Client: The target is a GUN4-like domain-containing protein from Moorena: MCLVFLESCFLVGWKPKPVLAQKTVKVQPDTEAVNLNLLQPDNLPTDGSVITADTISQTKLTTPSFWWADEQFGGKLLDNWLAYPSKGRVDLVVNRQLWSLLNYLGRYAFINKMGNVARDYDYNTRVFNQRGKPLGAYTCDGNSMCQVEVCIPGQVPLAGKVSTFCQLSQN

The starting nanobody, numbered sequentially, is: QVQLQESGGGLVQAGGSLRLSCAASGSSVTLYFIGWYRQAPGKQRELVAVINGGRTDYADSVKGRFTISRDNAKNTVYLQMDSLRPEDTAVYYCNAVPITNLGLDYWGQGTQVTVSS

Predicted starting complex, target first:
């Protein structure tokens, strides 16, 4: 399987970092609370710093397409989202009651598929319910190492592995 | 509506291998997220492996030892379990969630895996 534009090979994603020190790279979601106030029409910034389903038209900003999520439960599972282009992050907001109907595979599938869609636009993904409770995340470290987290209610630390993201306070 | 039938469970010594099969009928496995769960006595059922569209993922406790795969011609999903440990002892269940409706799920009857030390 050759080759090759030399210019493509010259596109140096060569930032070779010695990967031998793997313990320094930790794939963690951002830990700030979701800002649900920005979903109110009167609170949307006009400078493109935050993009939602209600403001996406007419901007040149590239954001992931969430058409698949809009098919779930007749379009009622995904309520809205907050994309932060400068942070490379999208916070998805889902219906609390409908989320509770998904088994673990279904919750994993939603987070994984939405995270994969967002990754194509260099976004990490966080998922919350309408009360601001963290439900999961899809986080990549820029080297194609991605991790899916599914927040389990009432999780007891097993072997001391407690996710800081899943412990965020609800608003 | 898909029906799922697990097979391939049994008794095996620690360090051994088993392959579980989840044969699907009534619908194509390609229309679903397919997962293997397991449940040990007195414990909650846990998801250990997932496959959809050639993408796979695993619980940390089995990563590197278990491999999920799919044979579309046989409409069957497999779980290859290597380097088995006594703590892998459980009833293993196949579960399918339609890609188009995450609110539905379908279960097989389960197959027992027992790993002796």
């Amino acid at each position: 399987m050759c080759l090759v534009f030399l210019e493509s090979c010259f596109l140096v994603g060569w930032k070779p970092k010695p990967v031998l020190a793997q313990k320094t790279v930790k794939v963690q979601p951002d830990t700030e609370a979701v800002n649900l106030n920005l979903l109110q029409p009167d609170n949307l910034p006009t400078d493109g710093s935050v993009i939602t389903a209600d403001t996406i038209s007419q901007t040149k900003l590239t954001t992931p397409s969430f058409w698949w999520a809009d098919e779930q439960f007749g379009g009622k599972l995904l309520d809205n989202w907050l994309a932060y282009p400068s942070k490379g992050r999208v916070d998805l907001v889902v219906n609390r009651q409908l989320w509770s109907l998904l088994n673990y595979l279904g919750r994993y599938a939603f987070i994984n598929k939405m995270g994969n869609v967002a990754r194509d636009y260099d976004y990490n993904t966080r998922v919350f319910n309408q009360r601001g409770k963290p439900l999961g995340a899809y986080t990549c470290d820029g080297n194609s190492m991605c991790q899916v987290e599914v927040c389990i209610p009432g999780q007891v630390p097993l072997a001391g592995k407690v996710s800081t993201f899943c412990q965020l306070s609800q608003n | 509506q898909v029906q799922l039938q697990e097979s391939g469970g049994g008794l095996v010594q620690a360090g051994g291998s088993l392959r579980l099969s989840c044969a699907a009928s009534g619908s194509s496995v390609t229309l679903y997220f397919i997962g293997w769960y397991r449940q040990a006595p007195g414990k909650q059922r846990e998801l250990v492996a997932v496959i959809n569209g050639g993408r796979t993922d695993y619980a940390d406790s089995v990563k590197g030892r278990f491999t999920i795969s799919r044979d579309n011609a046989k409409n069957t999903v497999y779980l290859q379990m290597d380097s088995l440990r006594p703590e892998d002892t459980a009833v293993y269940y196949c579960n399918a969630v339609p890609i188009t409706n995450l609110g539905l799920d379908y279960w097989g009857q389960g197959t027992q895996v027992t790993v002796s030390s």

Consultant: All structures and outcomes here are a model's predictions, untested by experiment.

Client: The first trial is p.Phe33Glu, in the binder's CDR1. How does it fare?

Consultant: The variant is far less likely to bind, by the model. Phe33 rests against the target's helical Leu105 and Ala109; with glutamate, no reliable binding position emerges. Putting a charge against that nonpolar patch is probably costly. The starting design remains the running best.

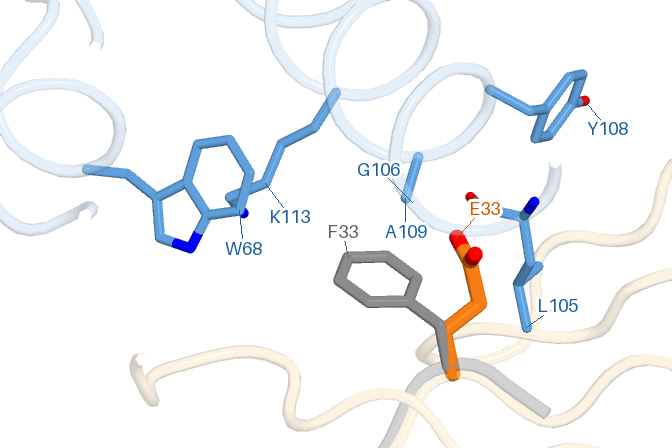
The p.Phe33Glu replacement overlaid on the earlier pose, with the old side chain gray, the new one orange and target residues, including Leu105 and Ala109, blue. Only one of the repeated predictions is pictured each time, with dashes for its possible hydrogen bonds; the discussion ignores those that don't recur across predictions.

Client: What about p.Gly103Val, in CDR3?

Consultant: It is expected to enhance affinity greatly. Glycine only grazes the target's Phe73 and Leu102, whereas valine settles against target Phe73 and Leu101. Binder Asn52 also gains contact with target Tyr108. A hydrophobic side chain seems to cover nonpolar surface that glycine leaves open. This becomes the running best.

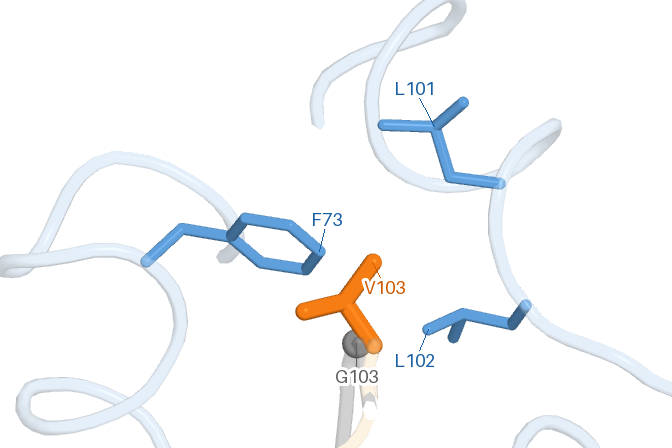
The p.Gly103Val replacement beside target Phe73, Leu101 and Leu102.

Client: And p.Arg55Asn + p.Leu102Asn, in CDR2 and CDR3?

Consultant: The pair underperforms badly in silico and is dropped. Arg55 hydrogen-bonds to the target's Tyr108 and Cys146 backbone and touches its Val148. Binder Leu102 nestles among target Trp68, Gln72, Leu102 and Phe110, with a backbone hydrogen bond to Gln72. The variant cannot be placed with confidence. Asparagine lacks both arginine's reach and leucine's hydrophobic surface, so either replacement could be responsible.

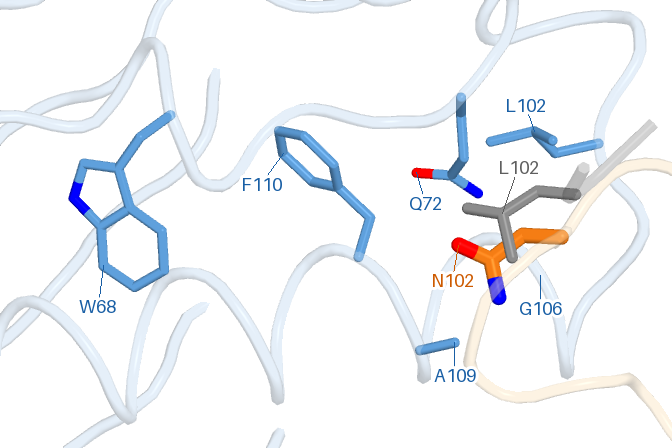
The p.Leu102Asn replacement among target Trp68, Gln72, Leu102 and Phe110.

Client: What does p.Ile34Arg do in CDR1?

Consultant: It is predicted to be very harmful, so isoleucine stays. Ile34 hardly reaches target Leu105, yet arginine leaves the model without a dependable complex. So faint a contact cannot explain this; perhaps isoleucine supports the nanobody's own fold.

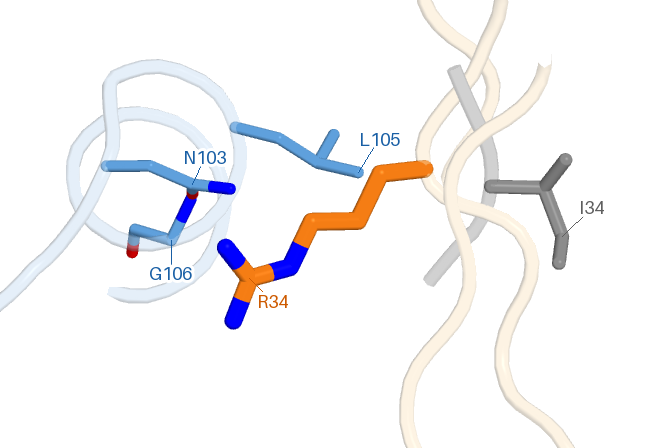
The p.Ile34Arg replacement overlaid on the earlier pose, near target Asn103, Leu105 and Gly106.

Client: How does p.Phe33Tyr compare with the running best?

Consultant: This variant is predicted to bind more tightly and is carried forward. Phenylalanine touches target Trp68, Leu105 and Ala109. Tyrosine keeps the latter two, trades Trp68 for Tyr108 and hydrogen-bonds to target Asn112. Its hydroxyl plausibly adds a polar anchor while the ring preserves the packing. Elsewhere, binder Leu102 exchanges target Leu102 for Ala109, and binder Asn52 and Val103 lose target Tyr108 and Leu101, respectively.

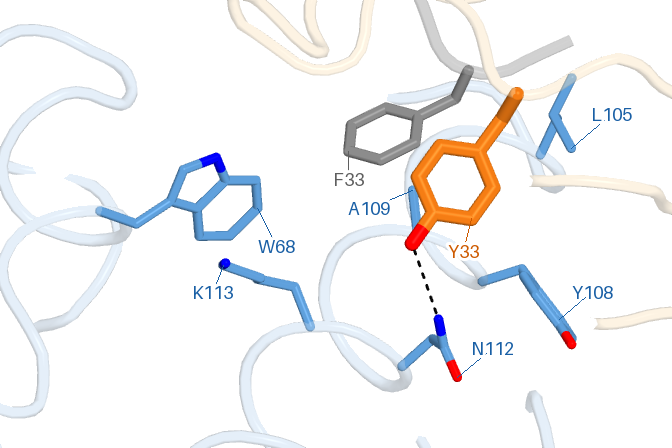
The p.Phe33Tyr replacement with target Trp68, Leu105, Tyr108, Ala109 and Asn112.

Client: What comes of p.Ile99Gln + p.Asp105Asn, both in CDR3?

Consultant: Together they are predicted to be helpful, and both join the running best. Ile99's backbone hydrogen bond to target Trp68 and Asp105's hydrogen bond to target Asn103 both fade to glancing contacts. Meanwhile, Tyr37 in the binder's framework gains a hydrogen bond to Asn103. That may compensate, but the contacts don't fully explain the gain, and neither replacement can be credited alone.

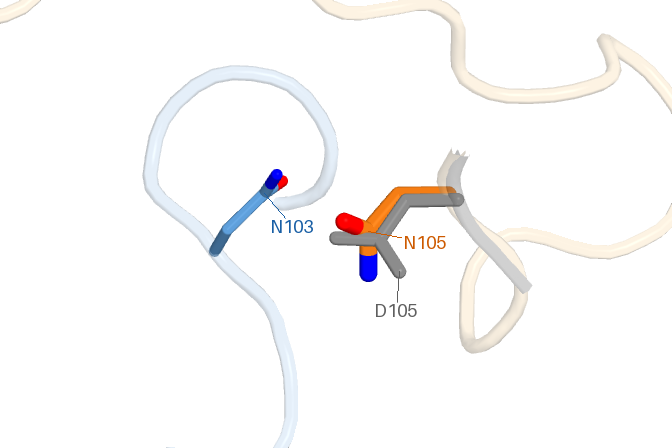
The p.Asp105Asn replacement beside target Asn103.

Client: And the trial of p.Val103Phe?

Consultant: Predicted affinity is about the same, so valine is retained. Valine leans on target Phe73, while phenylalanine lies against target Leu98, Leu101 and Leu102. Binder Leu102 picks up Phe73 but loses its backbone hydrogen bond to target Gln72. This nonpolar region apparently accommodates either hydrophobic side chain.

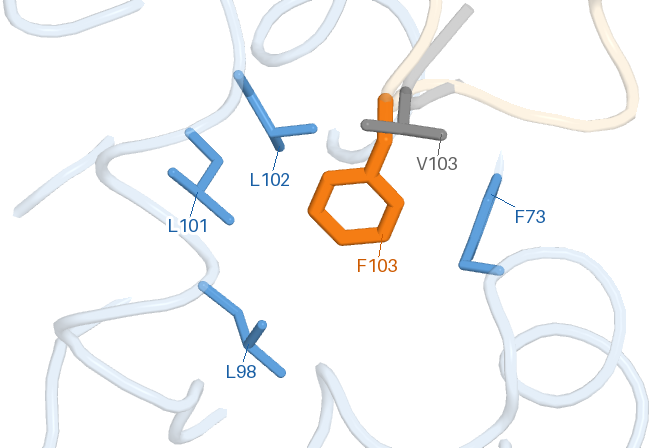
The p.Val103Phe replacement with target Phe73, Leu98, Leu101 and Leu102.

Client: What happens with p.Asn105Gln?

Consultant: It is predicted to be harmless but no improvement, and Asn105 stays. The longer glutamine makes fuller contact with target Asn103, which asparagine only brushes, while binder Val97 loses target Gly106. Either amide seems acceptable here.

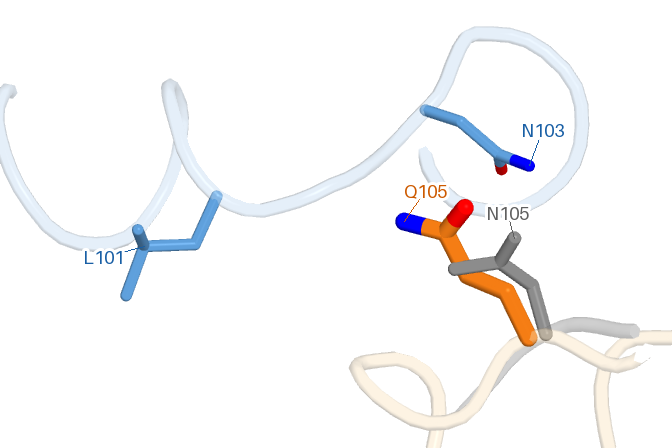
The p.Asn105Gln replacement near target Leu101 and Asn103.

Client: How about p.Val50Thr, in CDR2?

Consultant: It is expected to reduce affinity sharply, so Val50 is kept. Valine sits against target Leu105 and Tyr108; threonine retains only Leu105. Binder Tyr33 also loses its Tyr108 contact and Asn112 hydrogen bond, and binder Leu102 loses target Ala109, although binder Asp60 gains target Ala159. The two side chains are similar in size, which suggests that a hydroxyl in place of a methyl unsettles this hydrophobic patch.

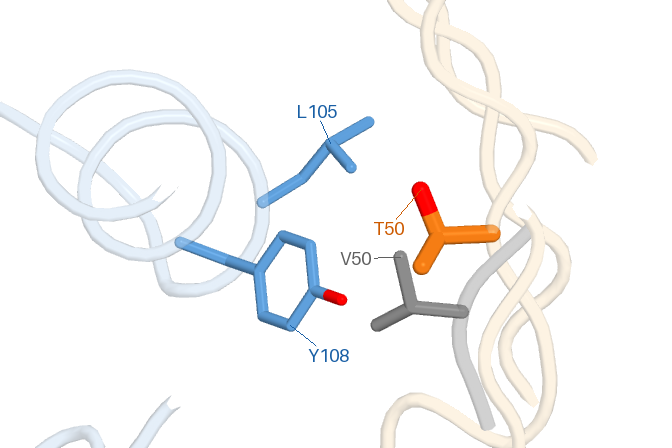
The p.Val50Thr replacement beside target Leu105 and Tyr108.

Client: What of p.Ile34Asn + p.Asn101His, in CDR1 and CDR3?

Consultant: By the model, this variant is much less likely to bind, and neither replacement is kept. Binder Ile34 and Asn101 only skim target Leu105 and Gln72, respectively, and afterward the binding position is uncertain. Those contacts explain little, and the trial cannot separate the two effects.

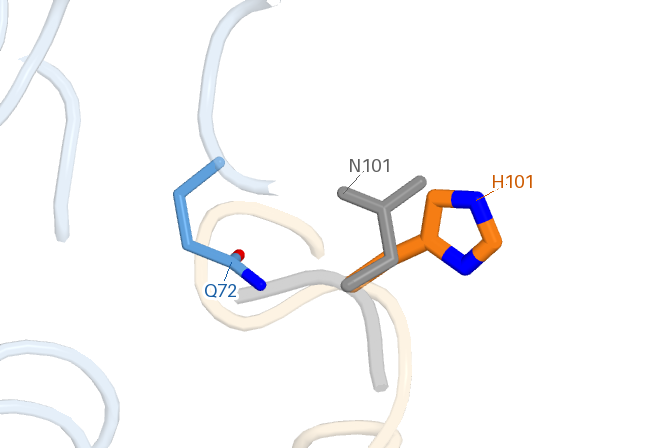
The p.Asn101His replacement overlaid on the earlier pose, near target Gln72.

Client: How does p.Tyr33Val do?

Consultant: It underperforms the running best in silico and is set aside. Valine still meets target Leu105 and Ala109 but lacks tyrosine's contact with Tyr108 and hydrogen bond to Asn112, presumably because it is short and has no hydroxyl. Binder Leu47 gains target Leu105, while binder Tyr37 loses its hydrogen bond to target Asn103.

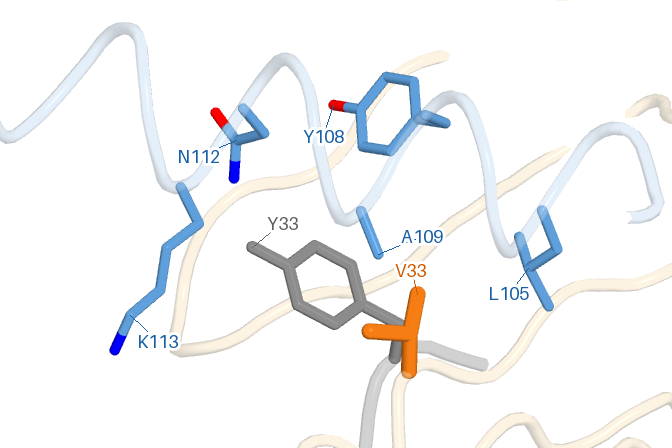
The p.Tyr33Val replacement with target Leu105, Tyr108, Ala109 and Asn112.

Client: And p.Ile34Val?

Consultant: The variant is predicted to bind far more weakly, leaving the running best unchanged. Both side chains make only marginal contact with target Leu105, so the interface offers no explanation. Valine is just one carbon smaller, hinting that the position may need a precise fit within the nanobody.

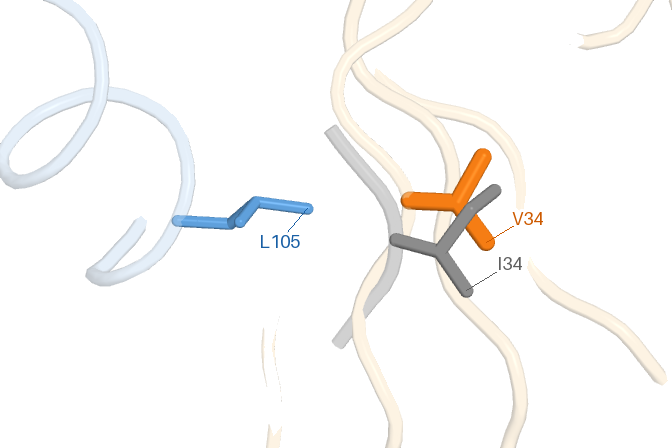
The p.Ile34Val replacement near target Leu105.

Client: What does p.Ile34Arg give on the present running best?

Consultant: It again underperforms severely in silico and is discarded. Isoleucine's light touch on target Leu105 gives way to a complex the model cannot settle on. The replacements adopted in between evidently don't make a long, charged side chain tolerable here.

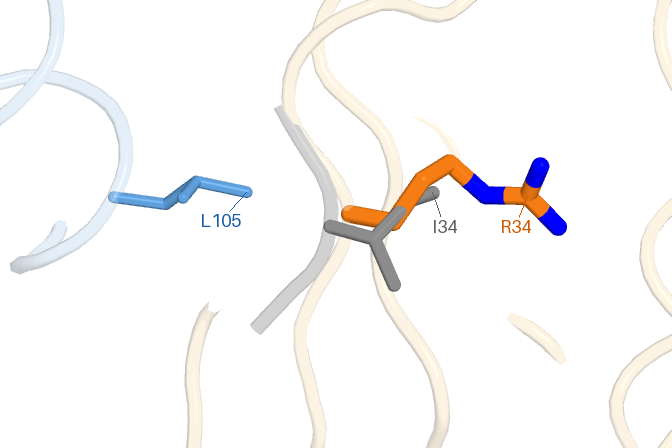
The p.Ile34Arg replacement near target Leu105.

Client: What about p.Val97Leu, in CDR3?

Consultant: That is expected to reduce affinity, so Val97 remains. Valine fits against target Leu105 and Gly106; leucine keeps only Leu105. Binder Leu102 gains target Leu102 and Gly106, but binder Asn95 loses its hydrogen bond to target Asn103. The larger side chain may shift CDR3 where it lies close to the helix.

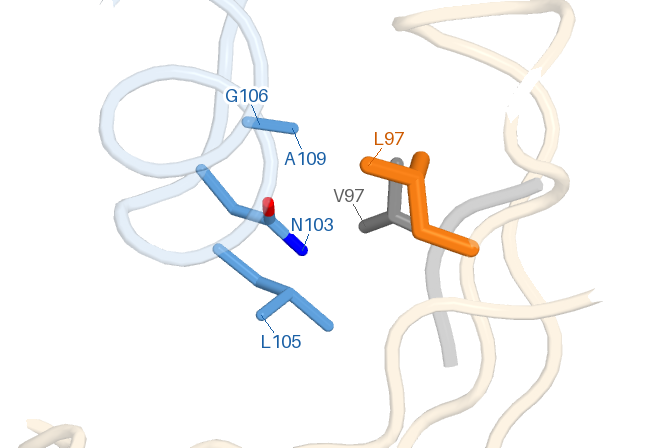
The p.Val97Leu replacement with target Asn103, Leu105, Gly106 and Ala109.

Client: How does p.Tyr33Met turn out?

Consultant: It is predicted to be strongly harmful, and Tyr33 stays. Methionine preserves contact with target Leu105, Tyr108 and Ala109 but loses the Asn112 hydrogen bond. Binder Tyr37 loses its hydrogen bond to target Asn103 and its packing against Leu105, and binder Val97 loses target Gly106. Binder Leu47, Val50 and Asp57 now meet target Leu158. This suggests the binder shifts, which might be why methionine fares worse than valine.

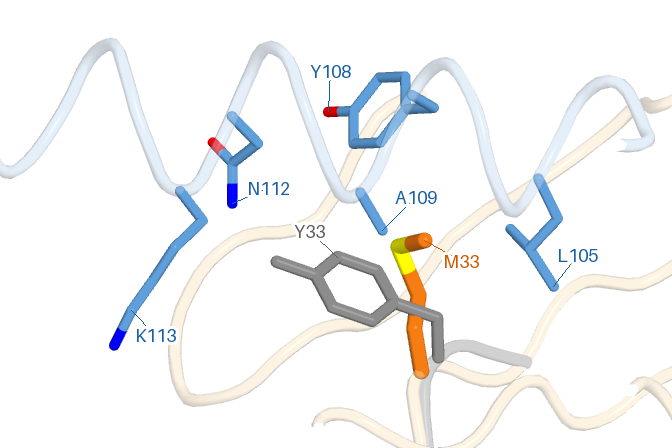
The p.Tyr33Met replacement with target Leu105, Tyr108, Ala109 and Asn112.

Client: Which design is best overall?

Consultant: The one carrying p.Phe33Tyr + p.Ile99Gln + p.Gly103Val + p.Asp105Asn. It far outperforms the start in silico, with a confidently predicted interface. Its sequence is: QVQLQESGGGLVQAGGSLRLSCAASGSSVTLYYIGWYRQAPGKQRELVAVINGGRTDYADSVKGRFTISRDNAKNTVYLQMDSLRPEDTAVYYCNAVPQTNLVLNYWGQGTQVTVSS

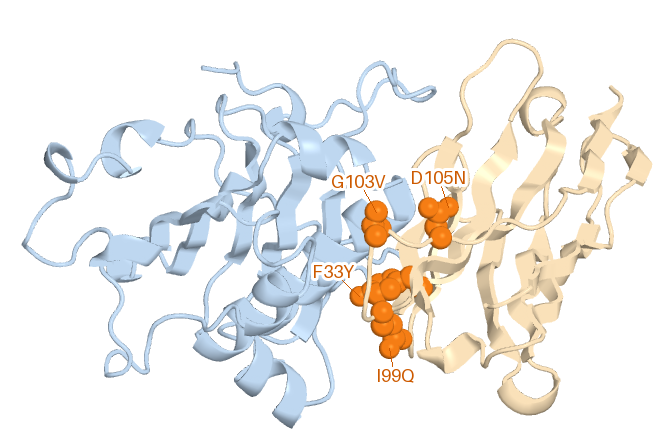
The whole final complex, with the target pale blue, the binder pale orange and side chains that differ from the start as orange spheres.

Client: So what does this target want from a binder?

Consultant: The predictions favor close hydrophobic packing around the target's helical Leu105, Tyr108 and Ala109, bordered by hydrogen bonds. On the binder, that means tyrosine at 33, reaching target Asn112, and compact, nonpolar valines at 50 and 97. They also favor binder Leu102 against target Trp68 and Phe110, with a hydrophobic neighbor at 103, either valine or phenylalanine.

In the modelled border, binder Tyr37 and Asn95 hydrogen-bond to target Asn103, and binder Arg55 and Asp57 to target Tyr108, though no trial isolates these four. Binder position 105 accepts asparagine or glutamine.

The predictions argue against glutamate, valine or methionine at 33, threonine at 50, leucine at 97, glycine at 103, and asparagines at 55 and 102 together. They also favor leaving Ile34 alone: although it scarcely meets the target, even valine there is expected to weaken binding greatly.